# A Nanobody on the Strands of a Cupin Domain

The most distinctive residue of this site is a glutamate, a charged side chain on a strand where greasy neighbors sit close by. It belongs to a cupin domain-containing protein from Pseudomonadota, and the binder set against it was a nanobody, a single antibody domain of 120 residues. These notes follow the nanobody through a series of edits, each made on the best design so far, which is called the incumbent.

Target sequence: MSTQAGTILNGEGEVFANSHGSVERIVLHAGGSIARHNHPGQDVIVTVLSGGLDVVLDDGEKHPLYAGDTLAFNGRHYFAADATADTVAIHTTIRE

Starting binder sequence: QVQLQESGGGLVQAGGSLRLSCAASGSTLVIRYMGWYRQAPGKEREQVAGIDSDGRTEYADSVKGRFTISRDNDTVYLQMNSLKPEDTAVYYCAALFGFADSPSIQIKYWGQGTQVTVSS

Predicted complex (target, then binder):
């Protein structure tokens, strides 16, 4: 049995988490959404790998994201998103 | 794929009872919350009742004392007693799925809805 230094995640799940932040692979089918939340004390990065997200920050600032787009913001701001198609996104938090 | 399958709707006379159920499947994430919402024609969808992973419940004022929400694993139930014509609506199940180590990230899905009709 061999132990590999790297691990592939190709479905929904937590990629990793440590004291400096976390990375989640989010898989949504159309009609799914990411509920309104924030991450105080952290910076947030959201990257769409496929599909699309209609993002709203602080209940008003709209950011439609398509495959290949990355949105970065300070985690004190509230984030919500609706999937506009079957979507895969990477959600990263980094502690300030 | 995530699926929320509702059942138990139908036609009932005022003062009667119905029990709705909703089974969630298709995700490896943790279910943090399940709830019932309703929408009557021409009106906004409104929360009826909810239950979190700790068993804490919440109810709309209009249903308190008449409706009871409960949960068994990935299935949520809504016991509806003393039904009134104004309870007539399509009832939707919703669930919030979360990551174990990042609980503030929650993914929401809706069921297809089940019709409840209360005749007088």
């Amino acid at each position: 049995m061999s132990t590999q230094a790297g691990t592939i995640l190709n479905g929904e799940g937590e990629v990793f988490a440590n004291s400096h932040g976390s990375v989640e692979r989010i898989v949504l089918h159309a009609g799914g959404s990411i509920a309104r939340h924030n991450h105080p004390g952290q910076d947030v990065i959201v990257t769409v790998l496929s599909g699309g997200l209609d993002v709203v920050l602080d209940d008003g600032e709209k950011h439609p994201l398509y495959a290949g787009d990355t949105l970065a913001f300070n985690g004190r701001h509230y984030f919500a998103a609706d999937a506009t198609a079957d979507t895969v996104a990477i959600h990263t938090t980094i502690r300030e | 794929q995530v699926q929320l399958q509702e059942s138990g709707g139908g036609l009932v006379q005022a003062g009667g009872s119905l029990r709705l159920s909703c089974a969630a499947s298709g995700s490896t994430l943790v279910i943090r919350y399940m709830g019932w919402y309703r929408q009557a024609p021409g009106k906004e969808r409104e929360q009826v009742a909810g239950i979190d992973s700790d068993g804490r419940t919440e109810y709309a004022d209009s249903v308190k004392g008449r409706f009871t929400i409960s949960r068994d694993n990935d299935t949520v139930y809504l016991q509806m007693n003393s039904l009134k014509p104004e309870d007539t609506a399509v009832y939707y199940c919703a669930a919030l799925f979360g990551f174990a180590d990042s609980p503030s990230i929650q993914i929401k899905y809706w069921g297809q809805g089940t019709q409840v009709t209360v005749s007088s």

Numbering runs sequentially along each chain as shown, so the binder's numbers are not those of a standard antibody scheme. The structures and the outcomes alike were computed, and nothing here was measured in an experiment.

## The interface before any edit

The glutamate is the target's E24. In the starting model it met three side chains from the binder's CDR3: F99 and I105 lay against it, and S102 hydrogen-bonded to it as well as to the target's S22.

Around it, the site divided into three parts. On one side were two more acids, E12 and E14. The binder's S27 and T28, in CDR1, hydrogen-bonded to E12, while D101, in CDR3, bonded to E14 through its backbone even though its own negative charge lay close to that acid. In the middle was a greasy strip, I26 and L28, covered by the binder's I107, with Y109 reaching L28, H29 and G32. On the other side, CDR3 ran along a target strand and its neighboring loop, with backbone pairing from Q106 to A35 and from K108 to S33. S104 and I105 reached the histidines H37, H39 and H91. At the binder's front edge, Q1 and V2 touched H29.

A question to carry through every round is this: what does the new side chain offer to the target residues that the old one was touching?

## The base of CDR3 and the greasy strip

Round 1 made the edit L96→I, at the base of CDR3. Taken alone, the L96→I variant was predicted to bind the target less tightly than the incumbent, which stayed in place. L96 had made only slight contact with the target's A35, and I96 made no steady contact at all. Y109 also lost its hydrogen bond to the backbone of H29. Leucine and isoleucine are equally greasy and similar in size, so the difference was probably one of shape, felt through the loop more than through A35.

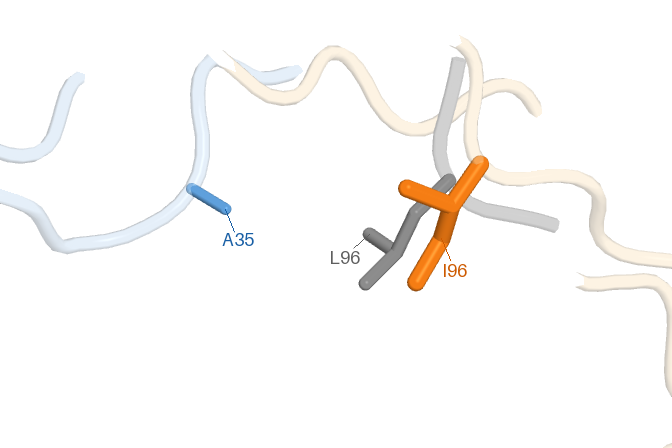
Close-up of L96→I, with the old side chain in gray, the new one in orange and the target's A35 in blue. Dashes in these pictures mark polar contacts in a single prediction; the text goes by what most predictions agree on, which may be fewer bonds.

Round 2 joined two edits, G26→E + I107→E, one in CDR1 and one in CDR3. Within the binder, this pair was predicted to decrease affinity for the target by a large margin, and the incumbent stayed. G26 had sat at the margin, just within reach of E12, while I107 had covered I26 and L28. The model gave no dependable placement for the double variant, so its new contacts cannot be read. A likely reason for the drop is charge: one glutamate was added near an acid and another over a greasy strip. The round could not say which edit cost more.

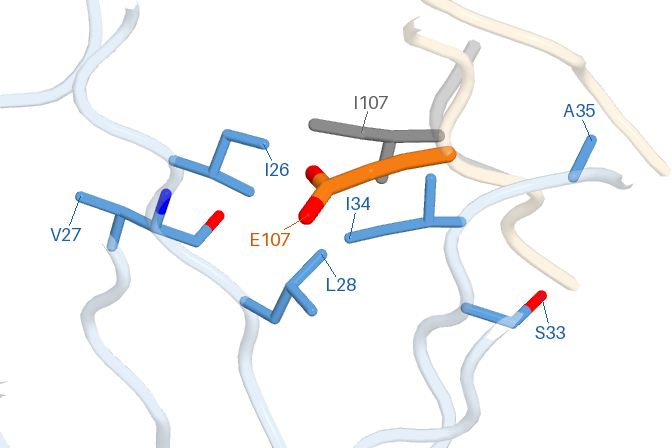
Close-up of I107→E, laid onto the earlier design's pose, with the target's I26, L28, S33, I34 and A35 among the residues drawn.

Round 3 returned to the strip with a single edit, I107→S. For the I107→S variant, the predicted strength of binding shrank, again by a large margin, and the incumbent held. Serine carries no charge, so this round tested the loss of the greasy side chain by itself. Once more the model found no dependable pose. Serine is small and polar, and it probably left I26 and L28 without the cover that isoleucine had given them.

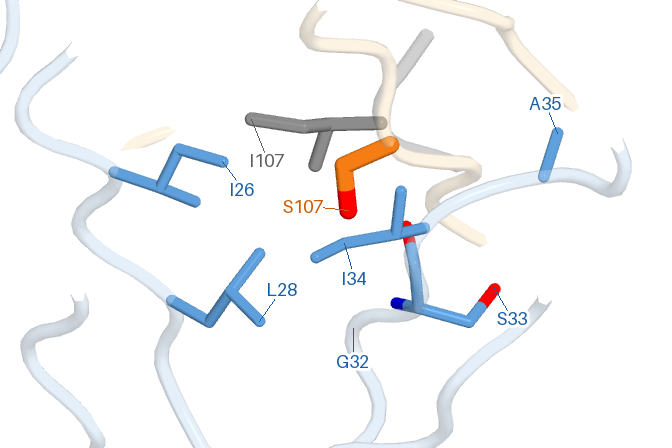
Close-up of I107→S, laid onto the earlier design's pose, with the target's I26, L28, S33 and I34 among the residues drawn.

Round 4 made D101→N + I107→L together. In this event, affinity for the target was predicted to increase, and the double variant became the new incumbent. N101 kept the backbone hydrogen bond to E14 and added a second hydrogen bond to it, while the like charge beside that acid was gone. L107 still covered I26 and L28 and now reached I34 too. There was a price, since Y109 lost its hydrogen bond to the backbone of H29 and its contact with G32. Removing the repulsion at E14 probably helped, but the two edits came together, so neither can be given the credit on this evidence.

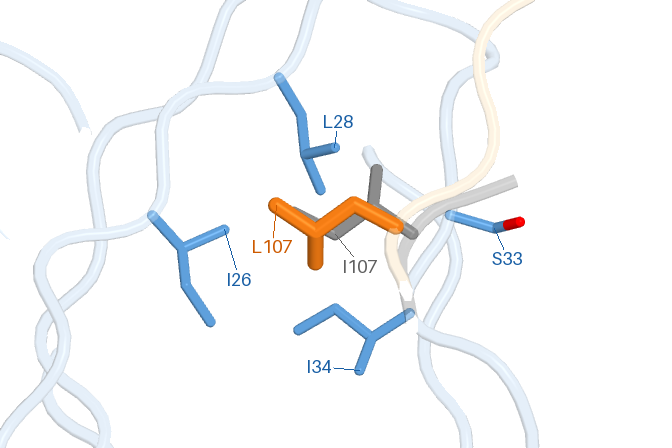
Close-up of I107→L, with the target's I26, L28, S33 and I34 drawn.

Round 5 tried an aromatic at the same place, L107→F. The modelled interaction between the target and the L107→F variant suffered, and the incumbent was kept. F107 touched the same three residues as L107 had: I26, L28 and I34. The changes lay around it. Y109 regained H29 and G32 but lost its hydrogen bond to the backbone of V27, and S102 lost its bond to S22. Phenylalanine is bulkier than leucine, and the strip may have accommodated it only by disturbing these neighbors.

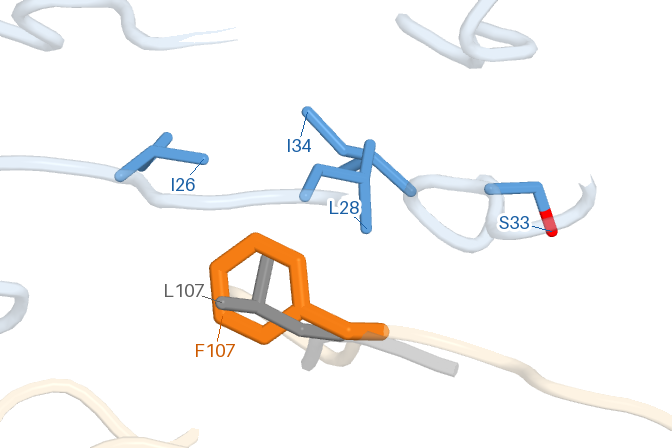
Close-up of L107→F, with the target's I26, L28, S33 and I34 drawn.

## CDR1 beside E12

Round 6 moved to CDR1 with L29→Y. For this variant, predicted affinity relative to the incumbent fell, and the design was not carried forward. L29 had rested against E12, and so did Y29. What went missing was next door: the hydrogen bond from S27 to E12 and the one from the backbone of T28 to the same acid. The larger tyrosine probably crowded out those polar contacts without replacing them.

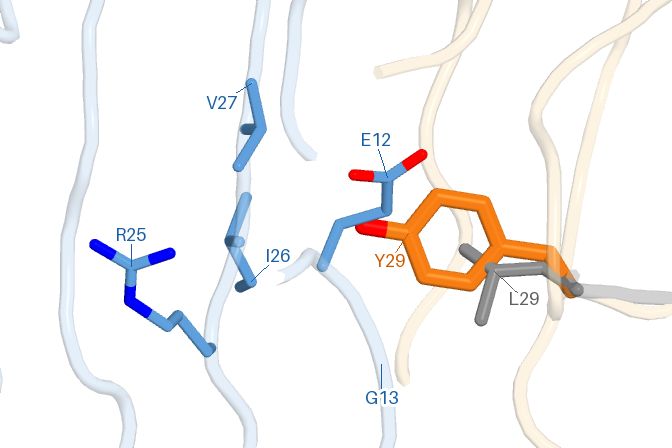
Close-up of L29→Y, with the target's E12, G13, R25, I26 and V27 drawn.

Round 7 put aromatics at both places, L29→F + L107→W. Taken together, they were predicted to make the nanobody bind the target far less tightly than the incumbent, which remained. L29 had touched E12, and L107 had covered I26, L28 and I34. No trustworthy pose emerged for the variant, so there were no new contacts to compare. Added bulk is a plausible cause, but the round did not separate the phenylalanine from the tryptophan.

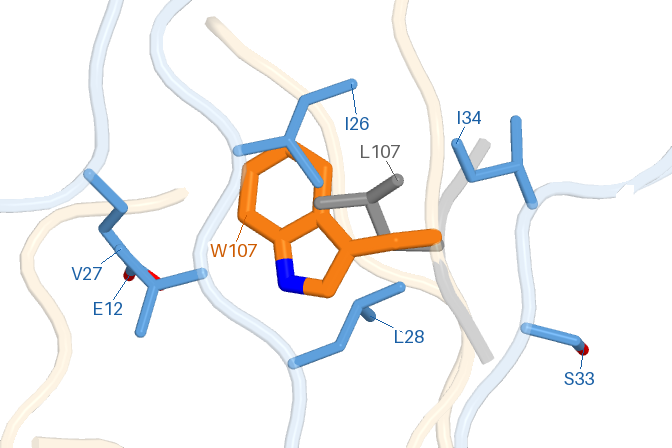
Close-up of L107→W, laid onto the earlier design's pose, with the target's E12, I26, V27, L28, S33 and I34 drawn.

## Across CDR3, from E24 to V27

Round 8 paired S102→D + Y109→W. Within the binder, this change was predicted to decrease affinity for the target, and by a large margin, so the incumbent stayed. S102 had hydrogen-bonded to S22 and E24. D102 lost both bonds, sat with its negative charge close to E24, and bonded to H39 instead. W109 spread over V27, L28 and H29 but gave up the hydrogen bond that Y109 had made to the backbone of V27. Elsewhere, F99 lost contact with E14 and I105 with H39. An acid set beside E24 is the likeliest source of trouble, though the tryptophan's share is unknown.

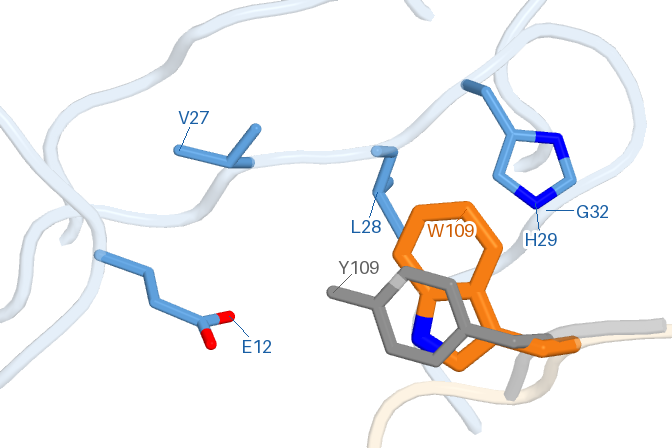
Close-up of Y109→W, with the target's E12, V27, L28, H29 and G32 drawn.

Round 9 combined L107→I + K108→E. For this variant, the predicted strength of binding shrank, and the incumbent was retained. I107 held on to I26 and L28 but no longer reached I34. E108 kept the backbone pairing with S33, as a change of side chain often allows. The loss of I34 may have mattered, but so may the reversal of charge at 108, and this round could not tell them apart.

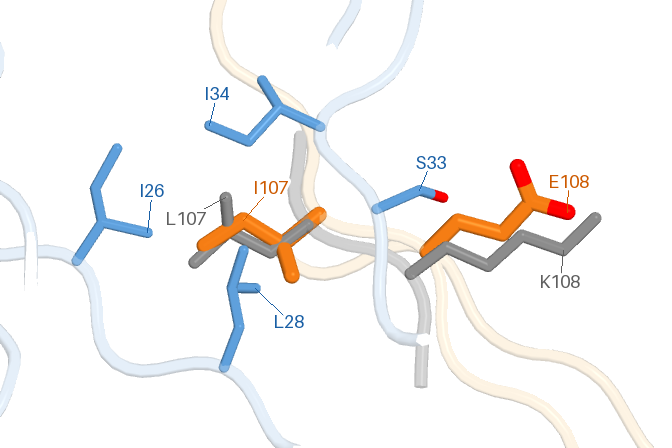
Close-up of L107→I + K108→E, with the target's I26, L28, S33 and I34 drawn.

Round 10 made a small edit near the base of CDR3, G98→S. In this event, affinity for the target was predicted to increase, and the variant became the new incumbent. The contacts do not explain it. Neither G98 nor S98 steadily touched the target, and the only listed change was a loss, the hydrogen bond from the backbone of T28 to E12. Serine generally makes a backbone less flexible than glycine does, so a steadier loop is possible, but nothing in the contacts shows it.

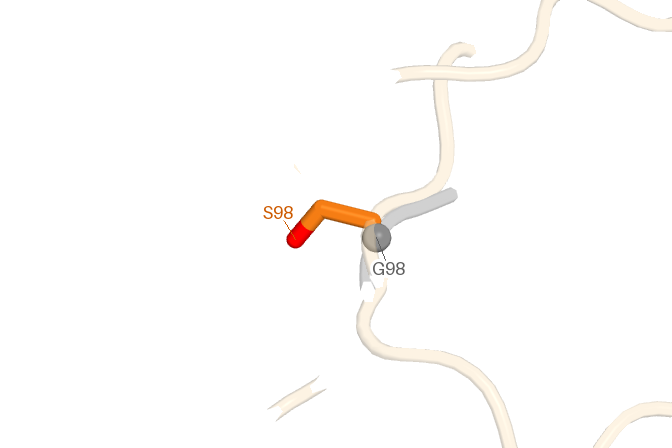
Close-up of G98→S, where no target residue is close enough to be drawn.

Round 11 changed the aromatic beside the acids, F99→E. The modelled interaction between the target and the F99→E variant suffered badly, and the incumbent stayed. F99 had lain against G13, E14, E24 and I26, a patch with two acids in it. The model could not settle on a pose for the variant. A glutamate here would bring a third negative charge to that patch, and repulsion is the probable reason for the fall.

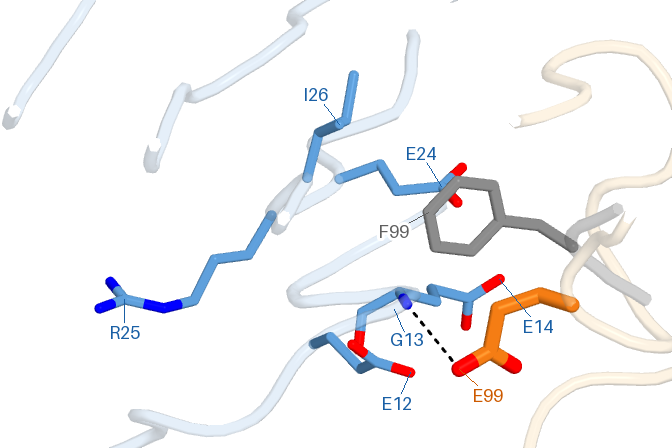
Close-up of F99→E, with the target's E12, G13, E14, E24, R25 and I26 drawn.

## CDR1 and CDR3 together

Round 12 joined L29→A + L107→F. For this variant, predicted affinity relative to the incumbent fell a long way, and the incumbent was kept. L29 had by now only a light contact with E12, and A29 had much the same. L107 had touched I26 and I34, whereas F107 touched I26 and L28. S102 even gained a contact with E24. These modest shifts do not account for so large a drop. The phenylalanine had already done worse by itself on an earlier incumbent, but the alanine was never tested alone.

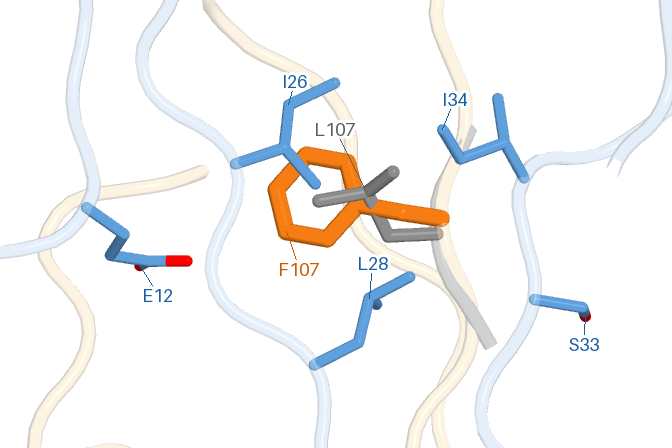
Close-up of L107→F, with the target's E12, I26, L28, S33 and I34 drawn.

Round 13 went back to E24 with I105→K. Taken alone, the I105→K variant was predicted to bind the target less tightly than the incumbent, which held its place. On paper the edit looked attractive, because K105 formed a salt bridge with E24 and a hydrogen bond to H91, and Q1 gained a bond to H29. Against that, contact with H39 was lost, and N101 no longer rested against E14. The new charge pairing probably did not repay the loss of a greasy side chain among the histidines.

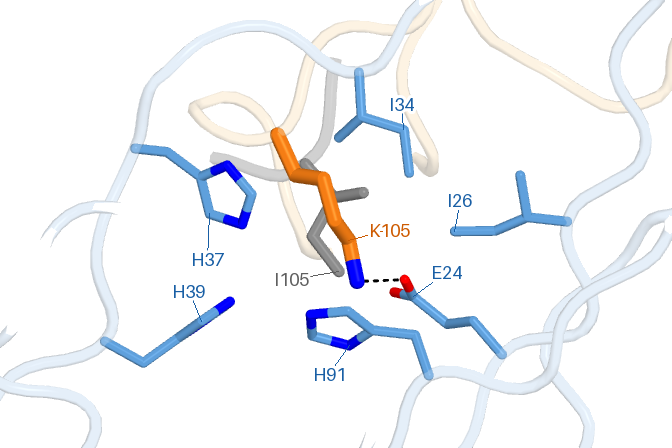
Close-up of I105→K, with the target's E24, I26, I34, H37, H39 and H91 drawn.

## The last stretch of CDR3

Round 14 made L107→I + K108→R. Within the binder, this pair was predicted to decrease affinity for the target, and the incumbent stayed. I107 touched I26 and L28, where L107 had touched I26 and I34. R108 preserved both the positive charge and the backbone pairing with S33. With so little altered at 108, suspicion falls on the isoleucine, but the pair alone could not prove it.

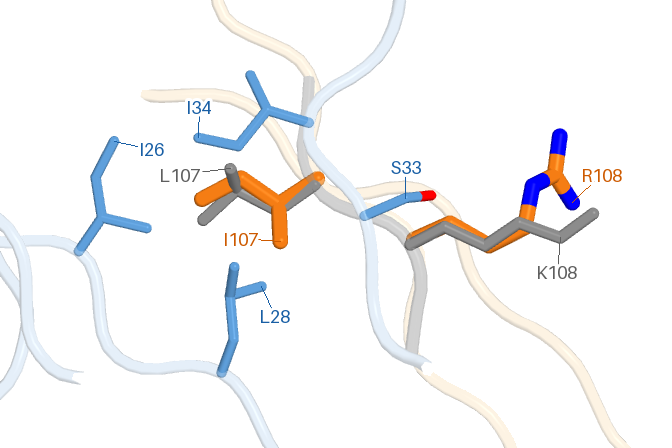
Close-up of L107→I + K108→R, with the target's I26, L28, S33 and I34 drawn.

Round 15 replaced the tyrosine near the end of the loop, Y109→K. For the Y109→K variant, the predicted strength of binding grew, and it became the new incumbent. K109 kept what Y109 had offered, a hydrogen bond to the backbone of V27 and contact with L28, and it added a salt bridge with E12. Two other bonds were lost, from the backbone of V2 to H29 and from S27 to E12. Opposite charges attract, and the new pairing with E12 probably outweighed both losses.

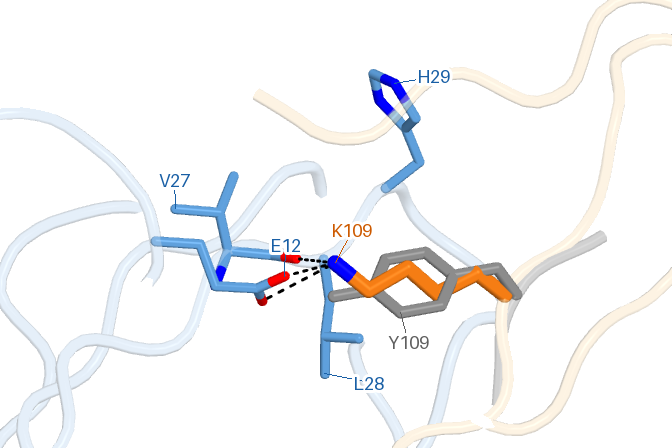
Close-up of Y109→K, with the target's E12, V27, L28 and H29 drawn.

Round 16 tested L107→I with nothing beside it. In this event, affinity for the target was predicted to decrease, and the incumbent stayed. I107 touched I26, L28 and I34, one residue more than L107 had, while K109 lost its contact with L28. A count of neighbors would therefore have misled. The two side chains have the same atoms in a different branching, so shape is the likely difference. The round also cast light backward: the isoleucine was enough by itself to lower the prediction, so the two earlier pairs say little about position 108.

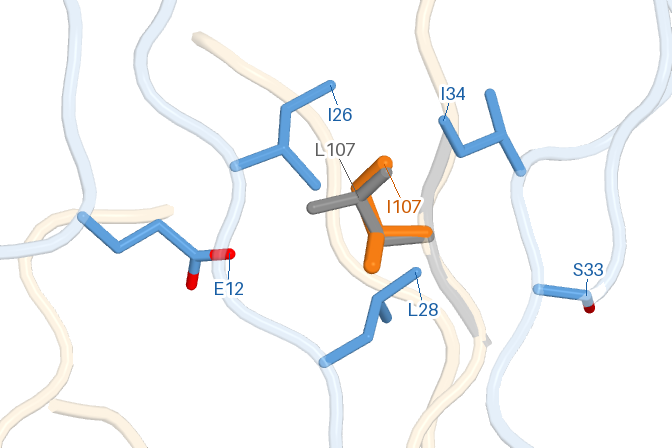
Close-up of L107→I, with the target's E12, I26, L28, S33 and I34 drawn.

## The final design

The best design overall was the incumbent from round 15. It carried four edits relative to the start, G98→S + D101→N + I107→L + Y109→K, and its predicted binding was far better than that of the starting nanobody.

Final binder sequence: QVQLQESGGGLVQAGGSLRLSCAASGSTLVIRYMGWYRQAPGKEREQVAGIDSDGRTEYADSVKGRFTISRDNDTVYLQMNSLKPEDTAVYYCAALFSFANSPSIQLKKWGQGTQVTVSS

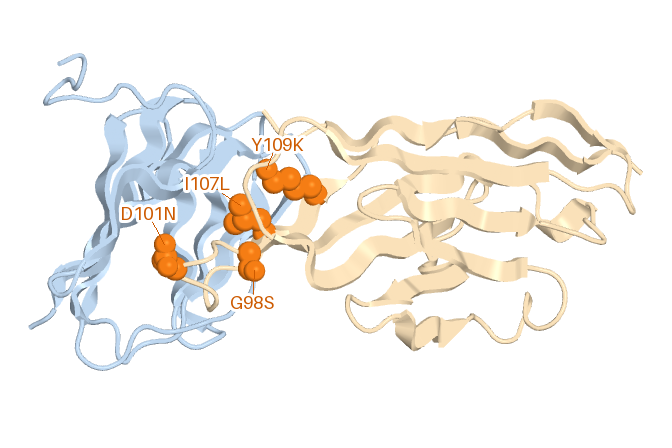
The whole final complex, with the target in pale blue, the binder in pale orange and the side chains that differ from the start as orange spheres.

## What this target wants from a binder

The predictions favor a binder whose CDR3 carries most of the interface. At 107, over I26 and I34, they favor leucine. Isoleucine and phenylalanine each did worse alone, and serine did far worse. Glutamate and tryptophan appeared only in pairs that failed badly, so the case against them is less clean.

Beside the acids, the predictions favor side chains that are neutral or positive. Lysine at 109 gained E12 without giving up V27 or L28. Asparagine at 101 suited E14 in the model, although its edit was never separated from the leucine's. At 99 the aromatic phenylalanine is worth keeping, and glutamate there is to be avoided. Serine at 102 bonds to S22 and E24, and the one aspartate tried there fared badly in company with another edit.

A positive charge is not welcome everywhere. At 105, among E24 and the histidines, isoleucine was favored over a lysine that did form its salt bridge. In CDR1, leucine at 29 was favored over tyrosine, while phenylalanine and alanine were tried only alongside other edits. At 108 the backbone pairing with S33 survived both replacements, and the best side chain remains open.

Two positions away from the main contacts also mattered. Leucine was favored over isoleucine at 96, and serine over glycine at 98, the latter for reasons that the contacts do not reveal.